Side-chain swaps in a minibinder against a YlbF family regulator

The surface that the binder covered on its target, a YlbF family regulator from Bacillota, was mostly helical, with phenylalanine, leucine and methionine side chains set among glutamines and glutamates. The binder, a 63-residue miniprotein, laid two helices across it. All structures and effects on binding were computed rather than measured, and they may be mistaken.

Target sequence: MSIIEKARELAGSLSGSKELATMREAEKMMLENQEARNSIAQFDEKQKAYQAAQAQGQDLTEEQMKELEELELKMLNNPYVYNFFKAQQEFQAILESINNIIGEAIGVKPQGCGCEEDSCGCGPTGDEPCGGCSGCA

Starting binder sequence: SMSPAAALLRYLHLVTYIKLLRVERRERRTGRRREARREAERIERARRLTMDVVQAIYDREEQ

The predicted pose of the binder on its target:
């Protein structure tokens, strides 16, 4: 079986995966719920305003950060939004795992985890080797 | 009246923005710039990967 045929099999498994199906169903339910839509729109409006100010060089104040965090909490207190968030996170984790498996197999280090002096903290103790760069969670 | 694809992409953007704010706050409290940069890069890479796949799925269904 060629590499391309195996890639098509992987794509088929991904398209039929429980994780994708759960995420799509959760999204549909979220979009049908008016309170969910309203909470997302409220956060989106505020985030866009603050992001535009940041692009003009204005740093967020602690009060603005707290406001965004309160809007996030309000949004995630909606069970439809929460279910979608969880399902999206699980699907994203699958995609990340696939990407890491391919990278490891061909000997490519993930971008951003290179041993650049600033990008590899080597743990808080400072004595451990940087073998655990992927463990920065 | 928002399409499913547009709604999902907007949600991914919002969630990513919050995650990055948390990374920034932690950096300000701990001073660990390298760790914060690595985490931010991981967050953005994951969003982009998910966004590309989701966009492709929904674009295909619009045909």
């Amino acid at each position: 079986m060629s590499i391309i045929e195996k890639a098509r099999e992987l794509a088929g498994s991904l398209s039929g995966s429980k994780e994708l199906a759960t995420m799509r169903e959760a999204e549909k339910m979220m979009l049908e719920n008016q309170e969910a839509r309203n909470s997302i729109a409220q956060f989106d409006e505020k985030q866009k305003a603050y992001q535009a100010a940041q692009a003009q060089g204005q740093d967020l104040t602690e009060e603005q950060m707290k406001e965004l965090e309160e809007l996030e909490l309000k949004m995630l207190n909606n069970p439809y939004v929460y279910n979608f968030f969880k399902a999206q996170q699980e699907f994203q984790a699958i995609l990340e795992s696939i990407n890491n498996i391919i990278g490891e197999a061909i000997g490519v280090k993930p971008q951003g985890c290179g041993c650049e002096e600033d990008s590899c903290g080597c743990g808080p103790t400072g004595d451990e080797p940087c073998g655990g760069c992927s463990g920065c969670a | 009246s928002m399409s499913p694809a547009a709604a999902l992409l907007r949600y991914l953007h919002l969630v990513t923005y919050i995650k990055l704010l948390r990374v920034e706050r932690r950096e300000r409290r701990t001073g660990r710039r390298r760790e914060a940069r690595r985490e931010a890069e991981r967050i953005e890479r994951a969003r982009r990967l998910t966004m590309d796949v989701v966009q492709a799925i929904y674009d295909r269904e619009e045909q």

The binder's first helix ran from target Glu27 and Leu31 past Phe43 to Met65, while its second helix met target Leu95, Phe91 and Leu20. Each mutant carried one swap and was compared with the parent, the best design up to that point.

The binder bearing L12Y was predicted to stick to the target less well than the parent. Binder Leu12, in the first helix, rested against target Gln88, and tyrosine kept that contact. Binder Leu21 gained a contact with target Met65, while the backbone of binder Leu8 lost its hydrogen bond to target Glu27. The ring may have been an awkward fit, although the contacts did not establish a cause. The swap was dropped.

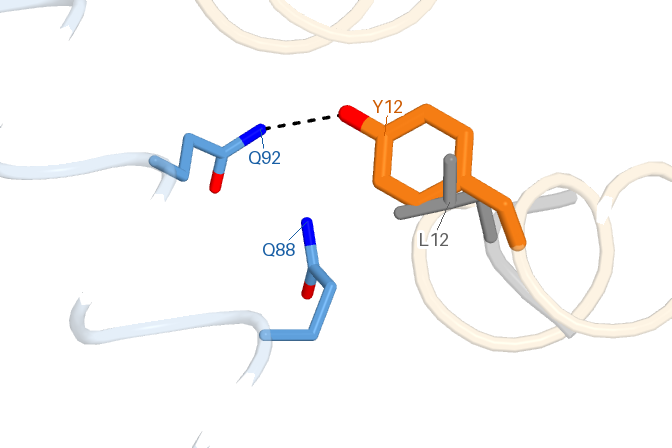
L12Y beside target Gln88 and Gln92, with the old side chain in gray, the new one in orange and target residues in blue. The close-ups each come from a single predicted structure, whose polar contacts are dashed; a bond that most other predictions lack is treated as absent in the text.

I18R was likely, relative to the parent, to be highly detrimental to binding. Binder Ile18, in the first helix, lay against target Phe43 and Glu72, and the arginine mutant could not be placed reliably on the target. Despite the nearby acid, the site probably needed a compact nonpolar group against the phenylalanine ring. Ile18 was kept.

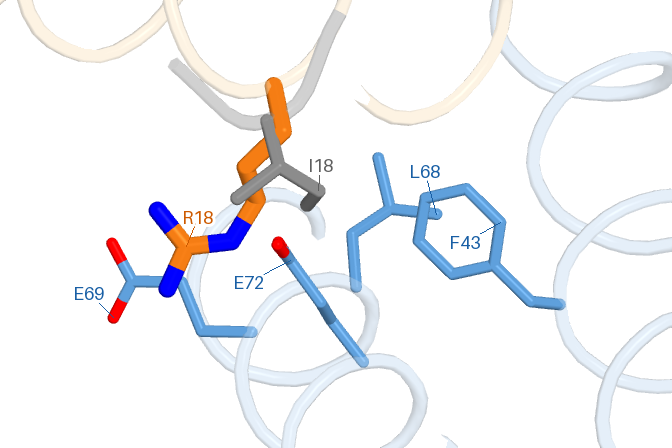
I18R with target Phe43, Leu68, Glu69 and Glu72.

Once I57E was made, the binder was expected to grip the target far more loosely than the parent did. Binder Ile57, late in the second helix, made a hydrophobic contact with target Leu20. With glutamate there, no dependable bound arrangement emerged, plausibly because a carboxylate pressed against leucine gives up water without gaining a polar partner. The parent was unchanged.

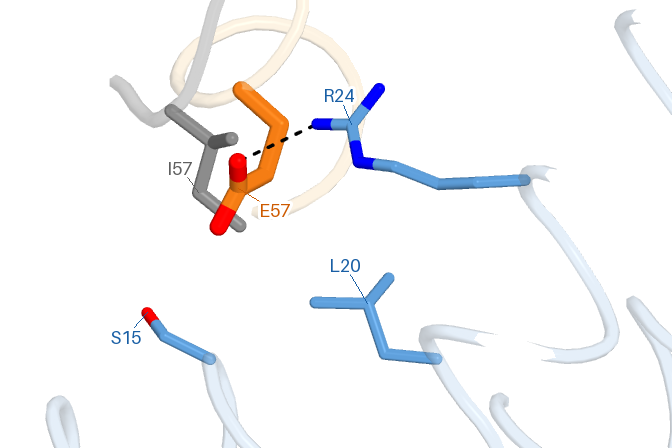
I57E with target Ser15, Leu20 and Arg24.

Grafting L49N onto the parent left its predicted grip about the same. Binder Leu49, in the second helix, leaned on target Leu95 and Asn99, whereas asparagine only grazed them. Binder Ile18 picked up target Phe85, and binder Tyr58 lost its hydrogen bond to target Glu27. The leucine's packing seemed either minor or readily offset, and the swap was not carried forward.

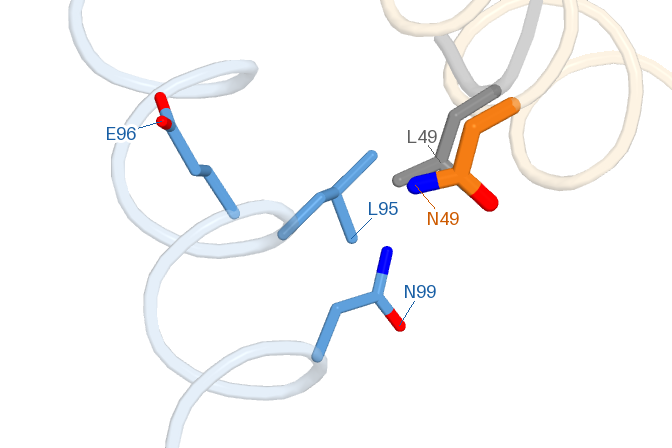
L49N with target Leu95, Glu96 and Asn99.

Y17G appeared inconsequential for predicted binding. Binder Tyr17, in the first helix, lay along target Gln47 and hydrogen-bonded to Gln54, while glycine retained only a faint contact with Gln47. The binder shifted, bringing its Val15 against target Gln88 and its Ile18 against target Met75 and Phe85, but parting its Val53 from target Phe91 and its Tyr58 from target Glu27. The new packing may have compensated for the missing ring. Tyr17 stayed.

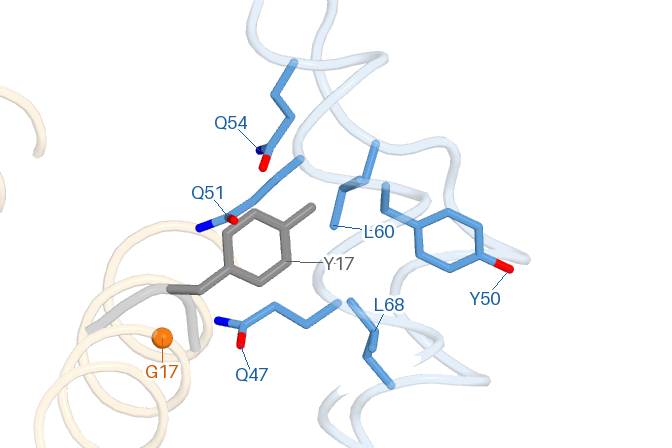
Y17G with target Gln47, Tyr50, Gln51, Gln54, Leu60 and Leu68.

The mutant carrying L12E was computed to hold the target about as well as the parent. Glutamate replaced the leucine's packing against target Gln88 with a hydrogen bond to the same residue, perhaps an even trade. The binder moved, and its Leu8 and Tyr58 both lost their hydrogen bonds to target Glu27, so loss of the Leu8 bond alone was unlikely to explain the L12Y result. Leu12 was retained.

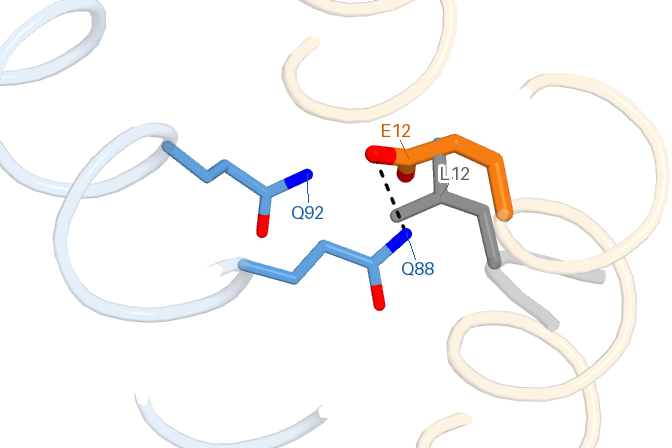
L12E with target Gln88 and Gln92.

R42Q was predicted to be neutral for binding relative to the parent. Binder Arg42, in the second helix, only brushed target Glu96, and glutamine made similarly slight contact with target Gly112 and Cys113. Binder Ile18 gained target Phe85, while binder Val53 and Tyr58 lost their links to target Phe91 and Glu27, respectively. The position seemed peripheral, and the swap was set aside.

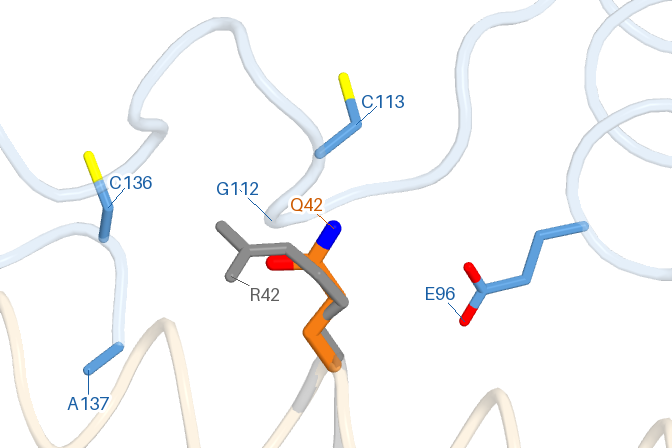
R42Q with target Glu96, Gly112, Cys113, Cys136 and Ala137.

With R34L in place, the binder was expected to grip about as tightly as the parent. Binder Arg34, early in the second helix, touched Asp118, Cys120 and Gly121 in the target's glycine- and cysteine-rich tail, whereas leucine found no lasting partner. The binder resettled with mixed gains and losses, including a new salt bridge from its Arg25 to target Glu72. Such a tail is probably flexible and may have offered little anchorage. The starting design remained the parent.

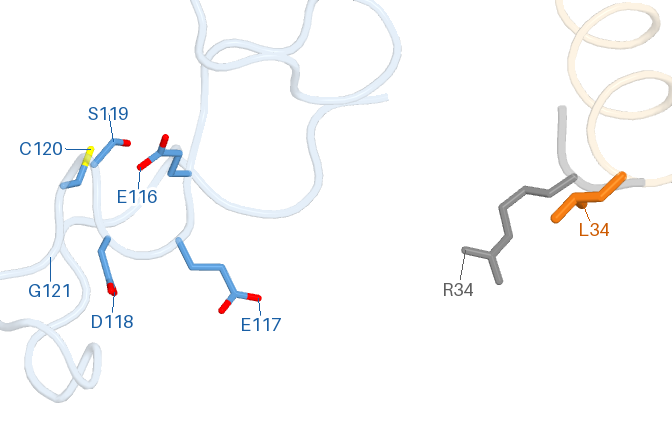
R34L with the target stretch from Glu116 to Gly121.

Introducing T50E into the parent greatly improved its predicted grip. Binder Thr50, in the second helix, had contacted only target Leu95. Glutamate kept that contact, extended along target Gln88 and Phe91, and hydrogen-bonded to Gln88. Its two methylene groups probably supplied nonpolar packing while carrying the carboxylate out to the glutamine amide. The binder also shifted, so that its Ile18 met target Phe85 and its Leu21 met target Met65, while its Leu14, Val53 and Tyr58 lost their respective links to target Asp44, Phe91 and Glu27. This mutant became the parent.

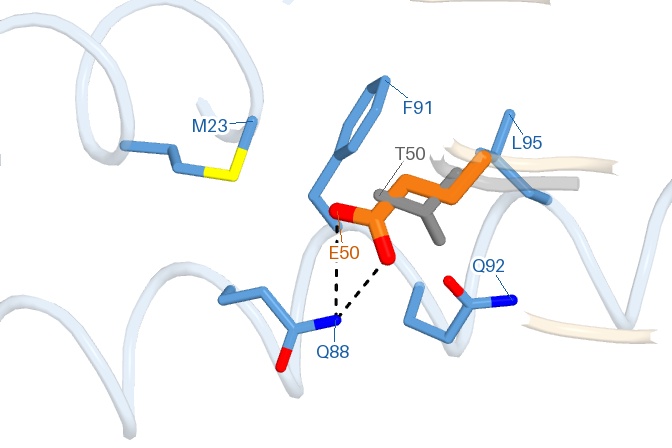
T50E with target Met23, Gln88, Phe91, Gln92 and Leu95.

L12A appeared strongly detrimental to predicted binding in the new parent. Alanine scarcely reached target Gln88, where the leucine had rested, and binder Glu50 lost its contact with target Phe91. Because binder positions 12 and 50 both met target Gln88, a medium-sized side chain at 12 may have helped to seat the glutamate. That reading also fitted the tolerated L12E and the disfavored L12Y, although both were tested alongside Thr50. The swap was rejected.

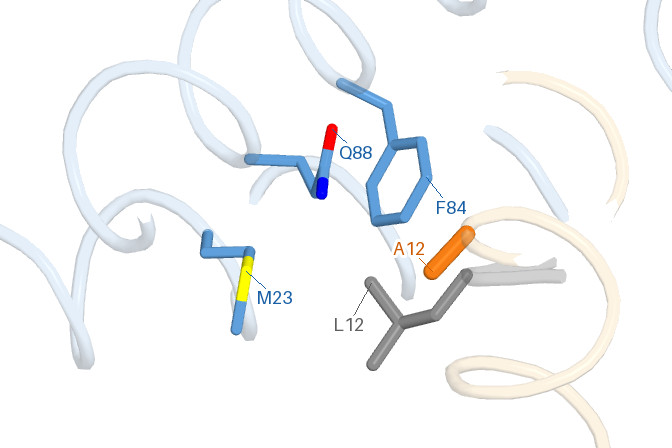
L12A with target Met23, Phe84 and Gln88.

The binder bearing E50D was predicted to stick far less well than the parent. Aspartate preserved the charge of binder Glu50 but was one methylene shorter, and the mutant had no well-defined position on the target. Charge alone therefore seemed insufficient. The extra length was probably needed to bond with target Gln88 while lying against Phe91 and Leu95, and Glu50 was kept.

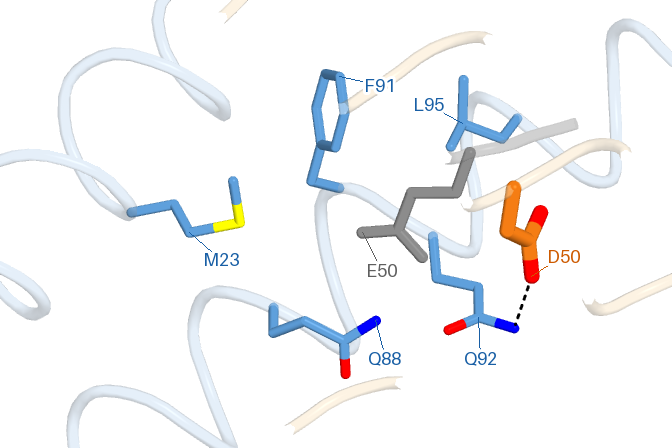
E50D with target Met23, Gln88, Phe91, Gln92 and Leu95.

E50I was computed to be very harmful to binding relative to the parent. Isoleucine packed against target Gln88, Phe91, Gln92 and Leu95, and binder Leu14 regained target Asp44, but the hydrogen bond to Gln88 was gone. Taken with threonine and aspartate, this suggested that the site rewarded reach combined with a polar tip, and that nonpolar packing was no substitute. The parent stood.

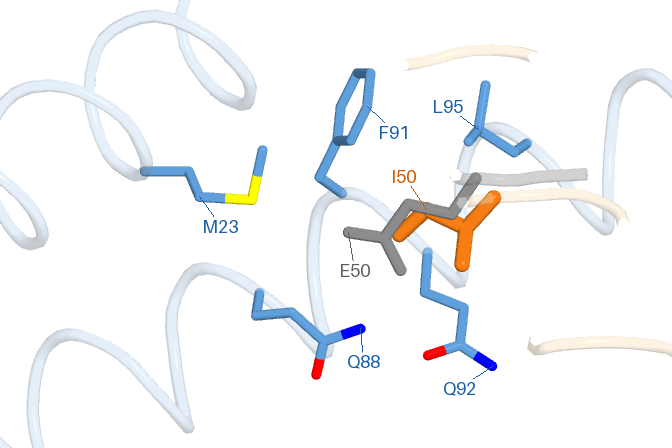
E50I with target Met23, Gln88, Phe91, Gln92 and Leu95.

Once Y58W was made, the binder was expected to hold the target much more loosely than the parent did. Binder Tyr58, near the end of the second helix, lay against target Arg24. The tryptophan mutant gave no trustworthy complex, so its contacts could not explain the result. The larger indole may have fitted poorly, or the tyrosine hydroxyl may have been missed. Tyr58 was retained.

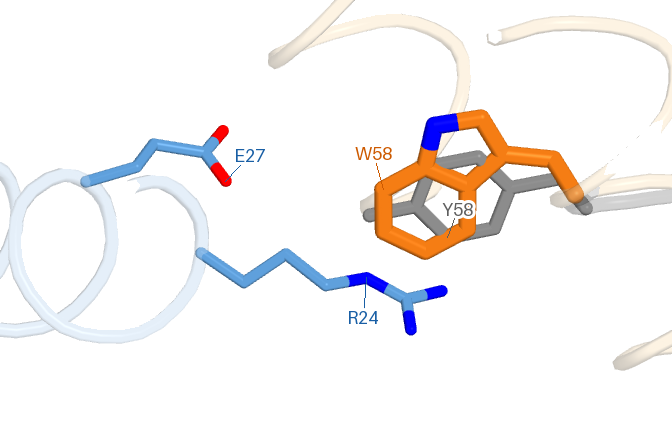
Y58W laid onto the parent's pose, with target Arg24 and Glu27.

Grafting E24K onto the parent tightened its predicted grip. Both glutamate and lysine at binder position 24, late in the first helix, rested on target Met65, and the only other change was the loss of a salt bridge between binder Arg28 and target Glu62. Direct contacts thus did not account for the gain. One plausible cause was longer-range electrostatics, since this part of the target carried Asp59, Glu62 and Glu69, which would favor a positive neighbor over a negative one. The mutant, now holding both T50E and E24K, became the parent.

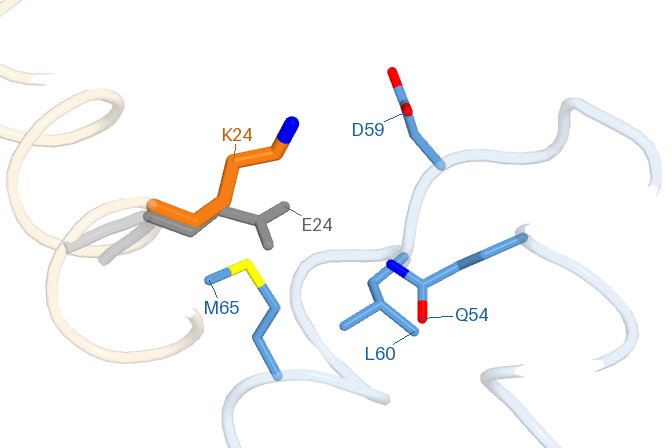
E24K with target Gln54, Asp59, Leu60 and Met65.

A46D appeared detrimental to modelled binding. Binder Ala46, in the second helix, sat against target Gln92. Aspartate kept that contact but brought a negative charge close to target Glu96. Repulsion, perhaps together with aspartate's low helix propensity, probably outweighed the restored salt bridge between binder Arg28 and target Glu62. The swap was discarded.

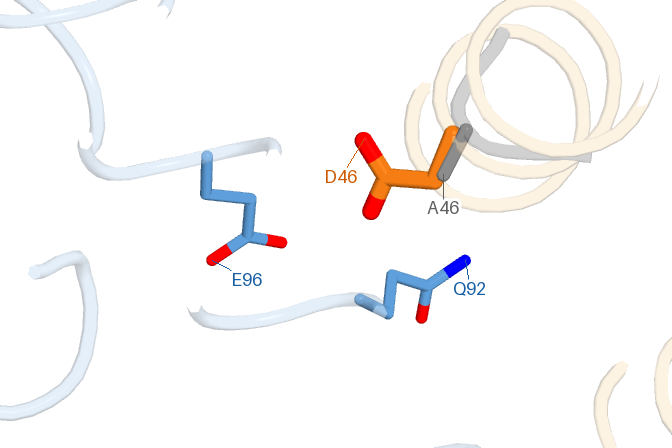
A46D with target Gln92 and Glu96.

The mutant carrying R32G was predicted to stick about as well as the parent. Binder position 32 lay in the loop between the helices, where neither arginine nor glycine engaged the target consistently. Target Glu96 gained a salt bridge with binder Arg42 and a contact with binder Ala46, without evident net benefit. Arg32 stayed.

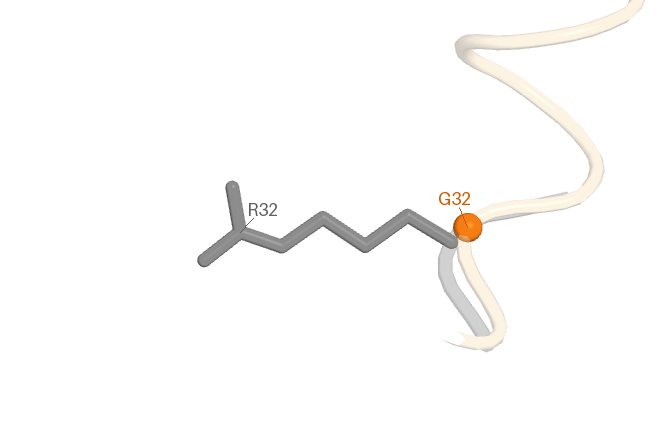
R32G, with no target residue near enough to be drawn.

Y11F was likely, by prediction, to be neutral for binding relative to the parent. Binder Tyr11, in the first helix, nestled among target Glu27, Met30, Leu31, Ile40 and Phe84, and phenylalanine met the same residues. Binder Arg42 again formed a salt bridge with target Glu96. The ring seemed to do the work in this largely hydrophobic pocket, with little help from the hydroxyl. The swap was not adopted.

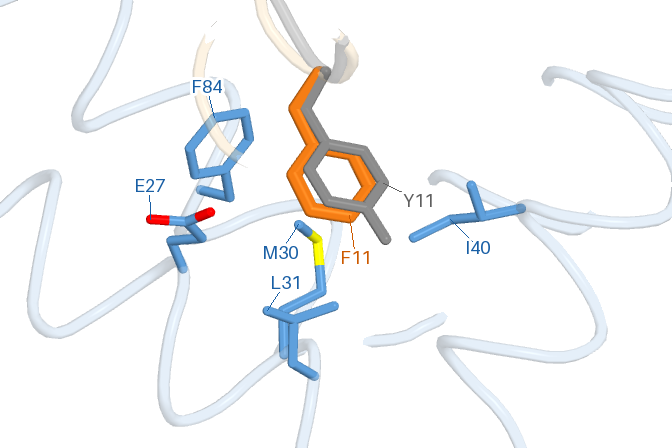
Y11F with target Glu27, Met30, Leu31, Ile40 and Phe84.

With L12R in place, the binder was expected to grip far more loosely than the parent. In this parent, binder Leu12 only lightly touched target Met23, Phe84 and Gln88, yet the arginine mutant could not be positioned with any certainty. A long, positively charged side chain may have been hard to accommodate beside methionine and phenylalanine, in line with the preference for medium size suggested by the other swaps here. Leu12 was kept.

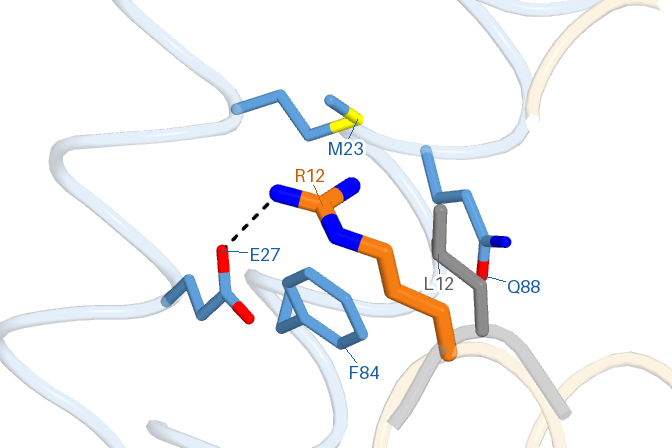
L12R with target Met23, Glu27, Phe84 and Gln88.

The best design overall carried T50E and E24K. It was predicted to bind far better than the starting design, and its interface was modelled with confidence.

Final binder sequence: SMSPAAALLRYLHLVTYIKLLRVKRRERRTGRRREARREAERIERARRLEMDVVQAIYDREEQ

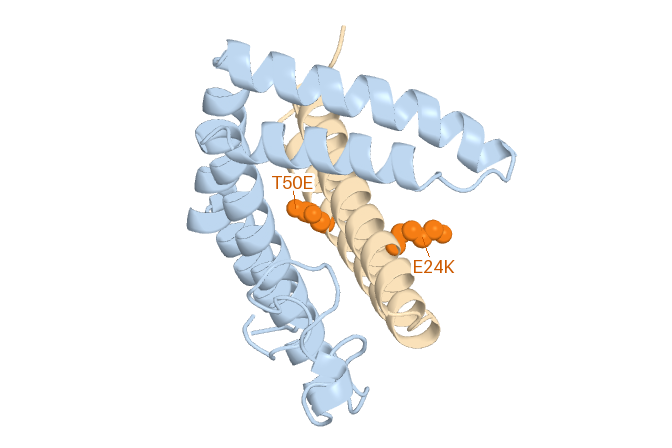
The whole final complex, with the target in pale blue, the binder in pale orange and the side chains changed by E24K and T50E as orange spheres.

The predictions most clearly favored glutamate at binder position 50, which in the final complex hydrogen-bonded to target Gln88 and Gln92 while lying against Phe91 and Leu95. Around it they favored nonpolar anchors, namely binder Ile18 against target Phe43 and Phe85, and binder Ile57 against target Leu20. They also favored tyrosine at binder position 58 beside target Arg24, a medium-sized residue such as leucine at 12, and lysine over glutamate at 24, near the acidic patch around target Met65. Either tyrosine or phenylalanine served at binder position 11. Salt bridges from binder Arg22 to target Glu72 and from binder Glu61 to target Arg24 were present in both the starting and final complexes but were not tested, while binder positions 17, 32, 34, 42 and 49 each tolerated the one swap tried.

On the binder, the predictions disfavored replacing the nonpolar anchors with charged residues (arginine at 18, glutamate at 57), shortening Glu50 or removing its polar tip, and enlarging Tyr58 to tryptophan. They also weighed against alanine, tyrosine or arginine at position 12, and against aspartate at position 46, where it faced target Glu96.